The target is the DUF3501 domain-containing protein from Clostridiales Family XVII. Incertae Sedis.

Target sequence: MKPLTLSDIMDIRDYERARDHIRRQVIALKKVRRVGIGPRVSVVFENRETMKFQIQEMCRIEHIVDPALVQQEIDVYNDLLPEGLAIGATLLIELVQQDDMPAILKELSGLEETVWLTFGDQKVHAEAELGRSTEEKTSTVHYLTFRFTPAQRQALAETDRAELVTTHPAYSYRTPLAPTTVASLVADLLES

Starting minibinder sequence: MDEELERDYRAEFLKIFNLIPNNDELKKRVYEEFKEKAIEEGATEEDIYKVYQEVVKMIKAQQ

A model of the two together, with the target as the first chain:
Amino acid sequence: MKPLTLSDIMDIRDYERARDHIRRQVIALKKVRRVGIGPRVSVVFENRETMKFQIQEMCRIEHIVDPALVQQEIDVYNDLLPEGLAIGATLLIELVQQDDMPAILKELSGLEETVWLTFGDQKVHAEAELGRSTEEKTSTVHYLTFRFTPAQRQALAETDRAELVTTHPAYSYRTPLAPTTVASLVADLLES
Amino acid sequence: MDEELERDYRAEFLKIFNLIPNNDELKKRVYEEFKEKAIEEGATEEDIYKVYQEVVKMIKAQQ
Repeated sequence: MKPLTLSDIMDIRDYERARDHIRRQVIALKKVRRVGIGPRVSVVFENRETMKFQIQEMCRIEHIVDPALVQQEIDVYNDLLPEGLAIGATLLIELVQQDDMPAILKELSGLEETVWLTFGDQKVHAEAELGRSTEEKTSTVHYLTFRFTPAQRQALAETDRAELVTTHPAYSYRTPLAPTTVASLVADLLES
Repeated sequence: MDEELERDYRAEFLKIFNLIPNNDELKKRVYEEFKEKAIEEGATEEDIYKVYQEVVKMIKAQQ
């Protein structure tokens, strides 16, 4: 995907006027791009629109208007938008009040290294950003990259079955992707 | 609170708070900003506050 630039980021006053509309569009987009894997984990496949929204929200909340500072925010999020035949994703570990959070985060250490996208006879391993887990615990958010060969892009476009898979000893699940989810991913890969 | 709406706000807080793990004042500002919108979408103040507190606890547990 192409990186974001200052020209992609709205002036704060224009953004505030459009925010409700933009937020509703992003919520609808996330319904297609969020996939639950078992009872505690979801993966959100990111693209330019989801990252642009997050940049604009952070700038709004922190009252960042200086173009140099806005560019710094853009640079952080561009690291999460891989160029070429690749899709970035956010892995979320979703816990609630009644959970033993420290015990679960310890148990799930290394989960981010066990994520796969499978379709036909293809398997794509998600590359996780380093430094978010130790032997003793994991973070609740991990940044993943799925990289495709041209043959894998074609196989994804033609598949009638794609699955997101975890193979962690304490968290082994597979979840089918909706056809609309697959179409959304293929559309992003065609823009690469 | 609707389960889809709760999940959406939990995910939003998780993503933002992981970027500011040690800035409790900014976390509270994010909560206040999102609370107003969540109430317009049908959440109760109690429900959105519970989600906010759960995410704060998650951030602390991972540190």

All structures and changes in binding described here are computed predictions, not measurements.

## Candidate 1: position 12

With glutamine in place of Glu12, the binder ranks about level with the starting design, which remains the template. Glu12, on helix 1, forms a salt bridge with target Lys30, whereas glutamine only grazes that lysine. Binder Asp8 picks up a salt bridge to it, which may offset the loss.

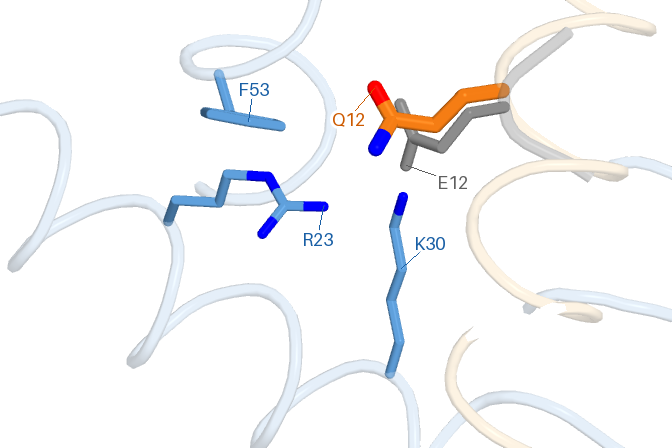
Glutamine (orange) in place of binder Glu12 (gray), with target Arg23, Lys30 and Phe53 in blue. The close-ups each come from a single predicted structure, whose polar contacts are dashed; the text counts only contacts that most of the models share.

## Candidate 2: positions 11, 14 and 34

Glutamine in place of Ala11, phenylalanine in place of Leu14 and asparagine in place of Phe34 give a far lower predicted affinity. The binder can no longer be placed reliably on the target. In the template, Leu14 on helix 1 rests against target Leu92 and Thr140, while binder Ala11 and Phe34 make little contact. A ring may crowd the leucine's site, but the mutations cannot be judged separately.

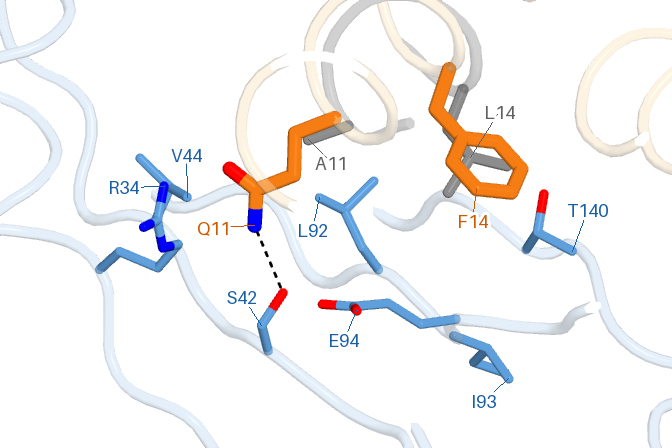
Phenylalanine in place of Leu14 and glutamine in place of Ala11, near target Arg34, Leu92, Glu94 and Thr140.

## Candidate 3: position 10

Isoleucine in place of Arg10 is expected to hurt greatly. The arginine reaches from helix 1 to lie against Glu94 in a target loop, and without it no dependable complex is predicted. A long, positive side chain probably suits this acidic neighbor better than a short, branched hydrocarbon does.

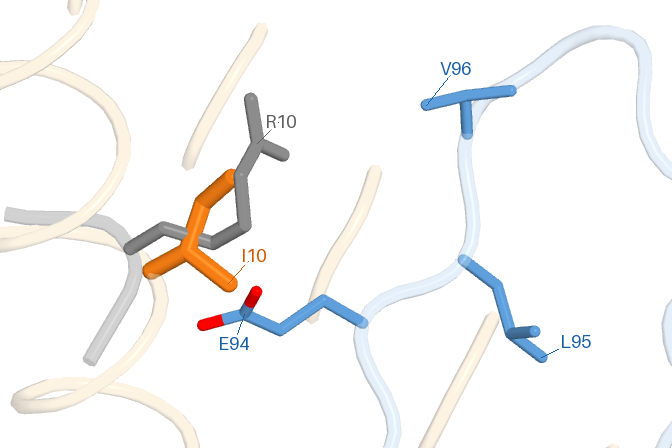
Isoleucine in place of Arg10, beside target Glu94, Leu95 and Val96.

## Candidate 4: positions 10, 12 and 33

This candidate has tyrosine in place of Arg10, proline in place of Glu12 and leucine in place of Glu33, and it ranks far lower. Its binding geometry is uncertain. It gives up the arginine beside target Glu94 and the acids that pair with target Lys30 and Arg60. Proline also tends to break helices, so several causes are plausible.

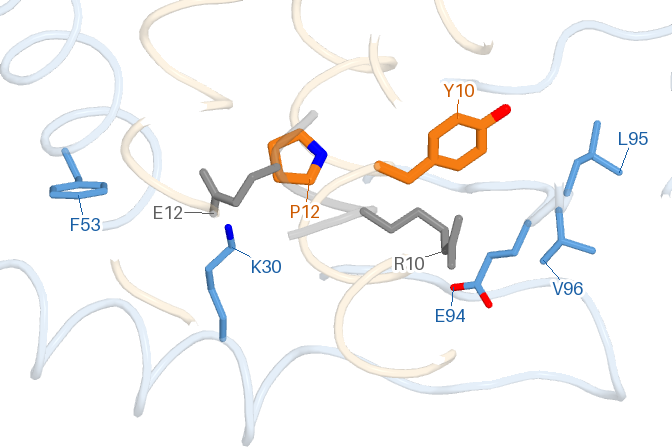
Tyrosine in place of Arg10 and proline in place of Glu12, with target Lys30, Phe53 and Glu94.

## Candidate 5: positions 7, 9 and 14

Together, glutamine in place of Arg7, glutamate in place of Tyr9 and methionine in place of Leu14 are computed to be highly unfavorable. The modelled complex is too uncertain to show new contacts for these helix 1 residues. Removing Arg7 might ease repulsion from target Arg34, but any such benefit is outweighed. The cost could come from losing Tyr9, which hydrogen-bonds to target Arg23, or Leu14, which fits against target Leu92 and Thr140.

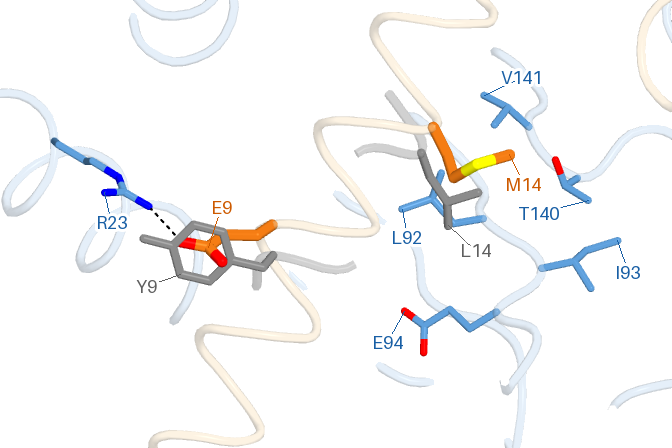
Methionine in place of Leu14 and glutamate in place of Tyr9, with target Arg23, Leu92 and Thr140.

## Candidate 6: position 26

Alanine in place of Leu26 leaves predicted affinity essentially unchanged and is not kept. The leucine, on helix 2, leans on target Glu62, which alanine hardly reaches. Meanwhile binder Leu19 gains contact with target Met58, and binder Arg7 no longer sits close to target Arg34. Either the original contact matters little or these shifts compensate.

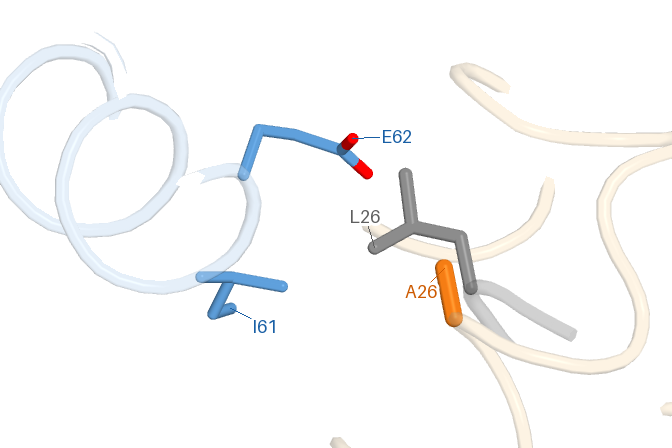
Alanine in place of Leu26, next to target Ile61 and Glu62.

## Candidate 7: position 61

Glycine in place of Ala61 ranks lower. The alanine's methyl group, on helix 3, nestles against target Met101 and Pro102, while glycine makes only glancing contact. Binder Lys57 also loses its packing with target Met101, as do binder Leu14 and Met58 with target Thr140. Both the missing methyl and glycine's tendency to loosen helices could contribute.

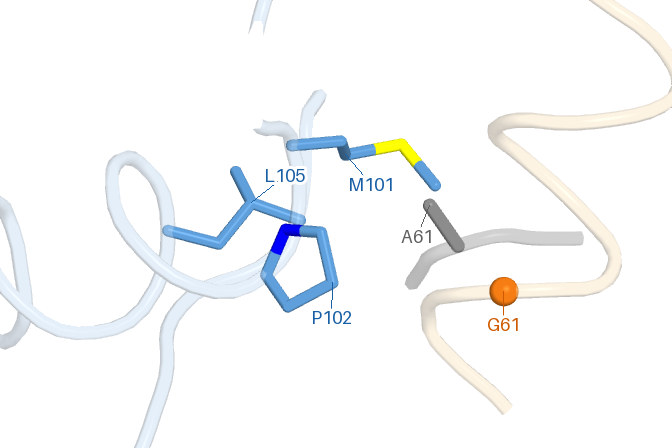
Glycine in place of Ala61, with target Met101, Pro102 and Leu105.

## Candidate 8: positions 19, 33 and 62

Lysine in place of Leu19, glutamine in place of Glu33 and isoleucine in place of Gln62 are computed to be roughly neutral as a set, so the template stays. Lys19 keeps the contact with target Tyr77 and adds target Met58. Gln33 holds target Arg60 by a hydrogen bond instead of a salt bridge. Ile62 gives up hydrogen bonds to target Thr140 but gains packing with target Leu105. Contacts elsewhere shift in both directions, and the gains and losses appear to cancel.

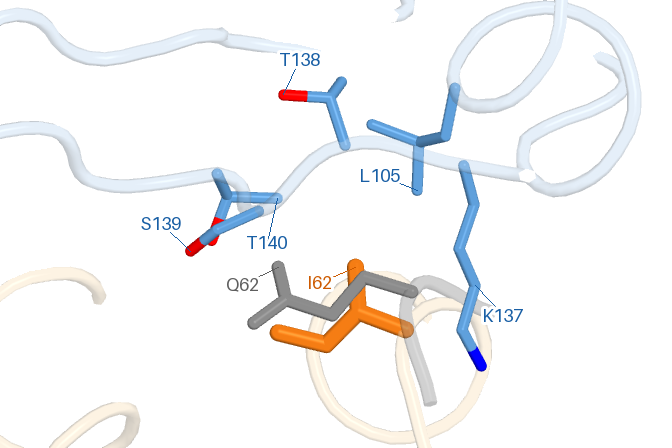
Isoleucine in place of Gln62, among target Leu105, Lys137, Ser139 and Thr140.

## Candidate 9: positions 9, 12 and 41

With lysine in place of Tyr9, alanine in place of Glu12 and isoleucine in place of Glu41, predicted affinity is far lower. No trustworthy bound arrangement emerges. In the template, Tyr9 and Glu41 engage target Arg23, and Glu12 pairs with target Lys30. Removing acids while adding a positive charge probably makes a poor match for this basic helix of the target.

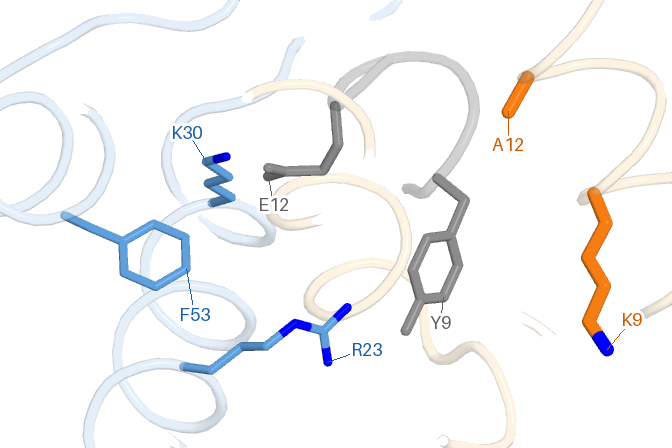
Lysine in place of Tyr9 and alanine in place of Glu12, overlaid on the template's pose near target Arg23, Lys30 and Phe53.

## Candidate 10: position 9

Arginine in place of Tyr9 is expected to hurt. The tyrosine's hydrogen bond to target Arg23 disappears, and the new side chain finds no lasting partner, plausibly because the two arginines repel each other. Binder Arg10 also loses its packing against target Glu94.

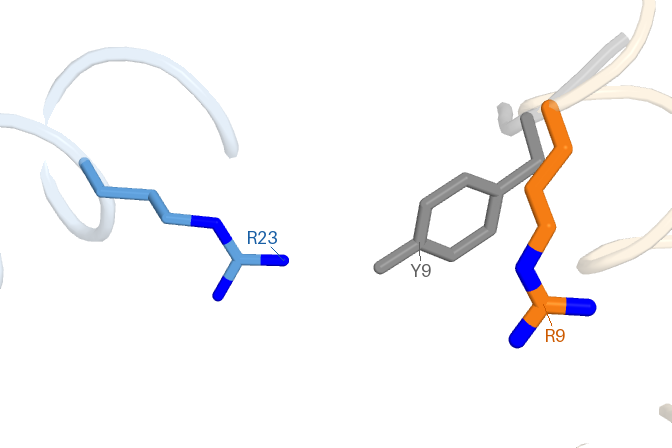
Arginine in place of Tyr9, with target Arg23.

## Candidate 11: positions 10, 26 and 62

A binder with isoleucine in place of Arg10, alanine in place of Leu26 and phenylalanine in place of Gln62 ranks far lower. Its position on the target is unresolved. The Arg10 mutation, beside target Glu94, has a similar effect alone and could account for the result, whereas the Leu26 mutation alone is neutral. Phenylalanine cannot reproduce the glutamine's side-chain hydrogen bonding, but its own effect is unknown.

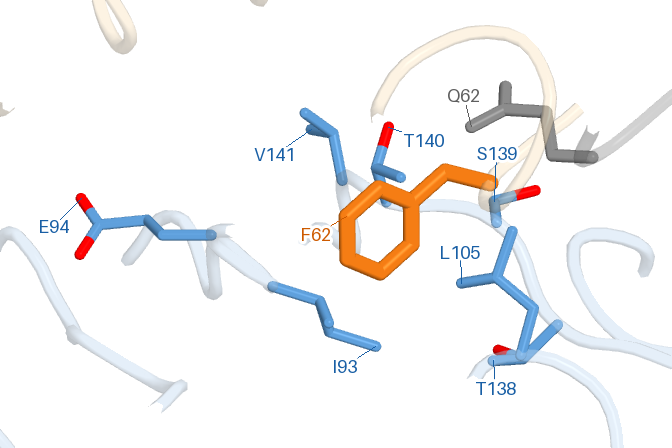
Phenylalanine in place of Gln62, overlaid on the template's pose near target Leu105, Ser139 and Thr140.

## Candidate 12: positions 10, 12 and 63

The combination of phenylalanine in place of Arg10, aspartate in place of Glu12 and alanine in place of Gln63 is computed to be strongly unfavorable. It yields no reliable complex. Aspartate retains the negative charge near target Lys30, and the binder's terminal Gln63 bonds to target Lys137 through its backbone, which alanine could also do. Loss of Arg10 is therefore the likeliest cause, though it is not isolated here.

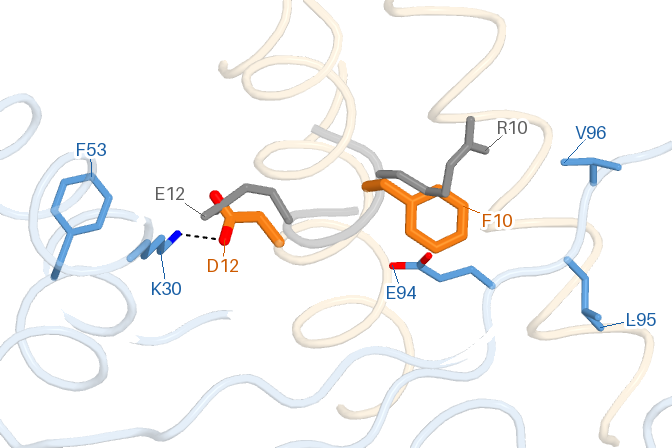
Phenylalanine in place of Arg10 and aspartate in place of Glu12, with target Lys30, Phe53 and Glu94.

## Candidate 13: position 37

Glutamate in place of Lys37 gives a far higher predicted affinity, and this candidate becomes the template. The lysine, on helix 2, pairs with target Asp20 but sits close to the positive charge of target Arg19. Glutamate instead forms salt bridges with target Arg19 and Arg23 and lies against the latter. The charge reversal appears to turn repulsion into attraction. Elsewhere, binder Arg10 gains a hydrogen bond to the backbone of target Leu95.

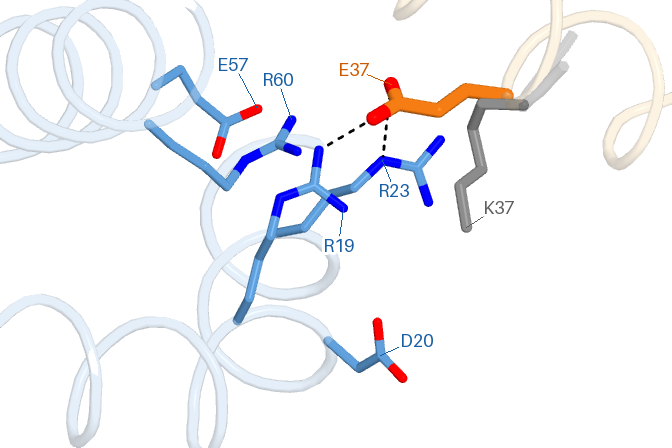
Glutamate in place of Lys37, among target Arg19, Asp20, Arg23 and Glu57.

## Candidate 14: positions 12, 15 and 58

With glutamine in place of Glu12, isoleucine in place of Lys15 and alanine in place of Met58, the binder ranks higher, and all three mutations join Glu37 in the template. Lys15, on helix 1, pairs with target Glu46 but lies near the like charge of target Lys30. Isoleucine sheds both interactions, keeps the contact with target Thr90 and adds Leu92 on the same strand.

Gln12 has no persistent contact, and Ala58 only brushes target Leu95, Met101 and Thr140, where the methionine packs. A better nonpolar fit at position 15 is thus a plausible explanation, but that mutation is not tested alone.

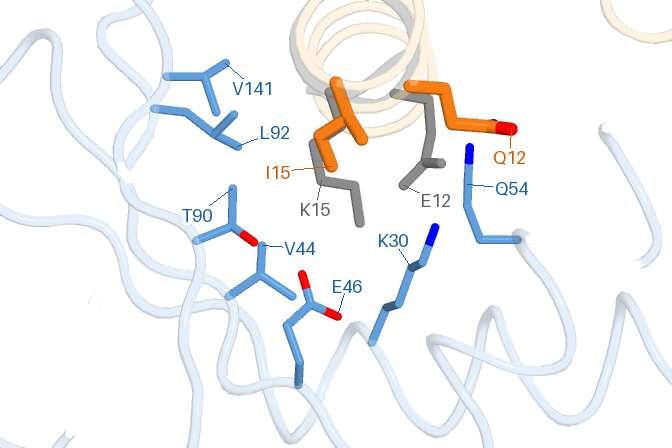
Isoleucine in place of Lys15 and glutamine in place of Glu12, with target Lys30, Glu46, Thr90 and Leu92.

## Candidate 15: positions 15, 50 and 58

Glutamine in place of Ile15, tyrosine in place of Lys50 and threonine in place of Ala58 are together expected to hurt. Gln15 hydrogen-bonds to target Glu46 but loses target Leu92. On helix 3, Tyr50 engages target Gln97 and Gln98, and Thr58 meets target Thr140. Binder Leu14 and Phe34, however, lose their packing with target Thr140 and Ile61, respectively, and binder Arg10 loses its bond to the target backbone. The added contacts seem to be worth less than those given up.

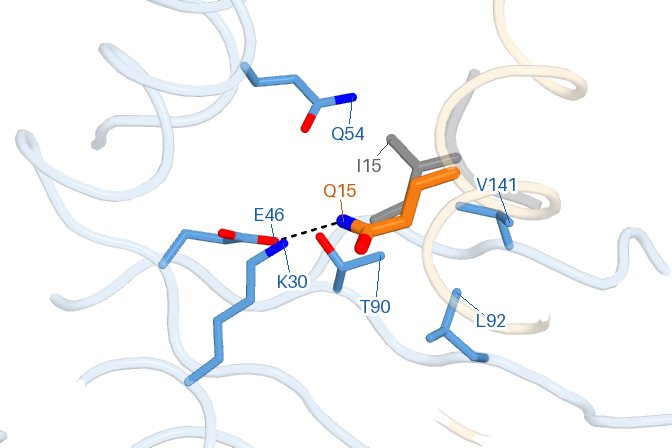
Glutamine in place of Ile15, near target Glu46, Thr90 and Leu92.

## Candidate 16: position 37

Histidine in place of Glu37 ranks about the same, and the template keeps glutamate. Histidine replaces the salt bridges to target Arg19 and Arg23 with hydrogen bonds and still lies against Arg23. A negative charge therefore seems optional here. The advantage over lysine may come from removing its positive charge and giving the arginines a polar partner.

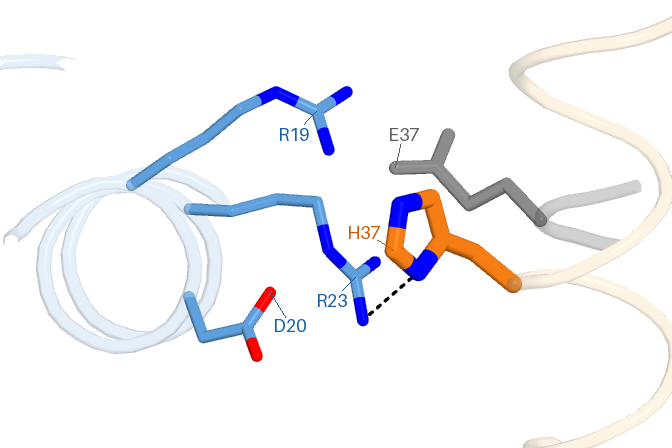
Histidine in place of Glu37, with target Arg19, Asp20 and Arg23.

## Final design

The best design is candidate 14, with glutamine in place of Glu12, isoleucine in place of Lys15, glutamate in place of Lys37 and alanine in place of Met58. Its predicted affinity is far higher than the starting design's, and its interface is modelled with confidence.

Final sequence: MDEELERDYRAQFLIIFNLIPNNDELKKRVYEEFKEEAIEEGATEEDIYKVYQEVVKAIKAQQ

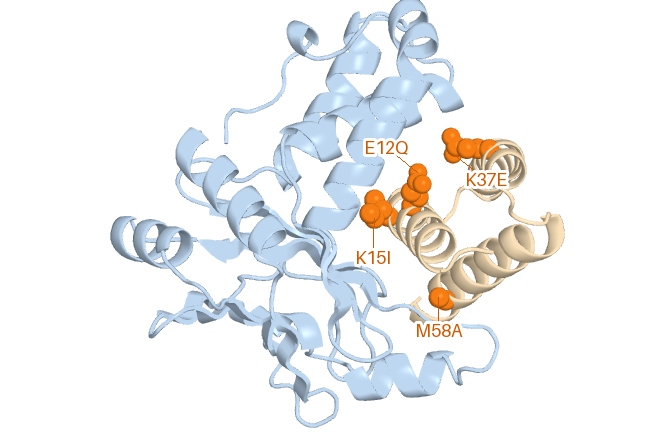
The final complex, with the target in pale blue, the binder in pale orange and the side chains that differ from the start as orange spheres.

## What the predictions favor

The clearest preference is for acidic or hydrogen-bonding side chains opposite target Arg19 and Arg23. Glutamate or histidine serves at binder position 37, alongside Tyr9 and Glu41. Farther along that target helix, binder Glu4 and Asp8 pair with its basic residues, and an acid at position 12 is dispensable. Opposite target Glu94, the predictions favor keeping binder Arg10, since every candidate without it ranks far lower.

Against the target strand bearing Thr90 and Leu92, the best design uses aliphatic Leu14 and Ile15, although the evidence for both comes from combined mutations. On helix 3, Ala61 is preferred to glycine beside target Met101 and Pro102. Binder position 26 tolerates alanine, as does position 58 in combination.

The predictions argue against lysine at binder position 37, arginine at 9, nonpolar or aromatic replacements at 10 and glycine at 61. They also caution against giving up nonpolar packing at one site to add contacts at another.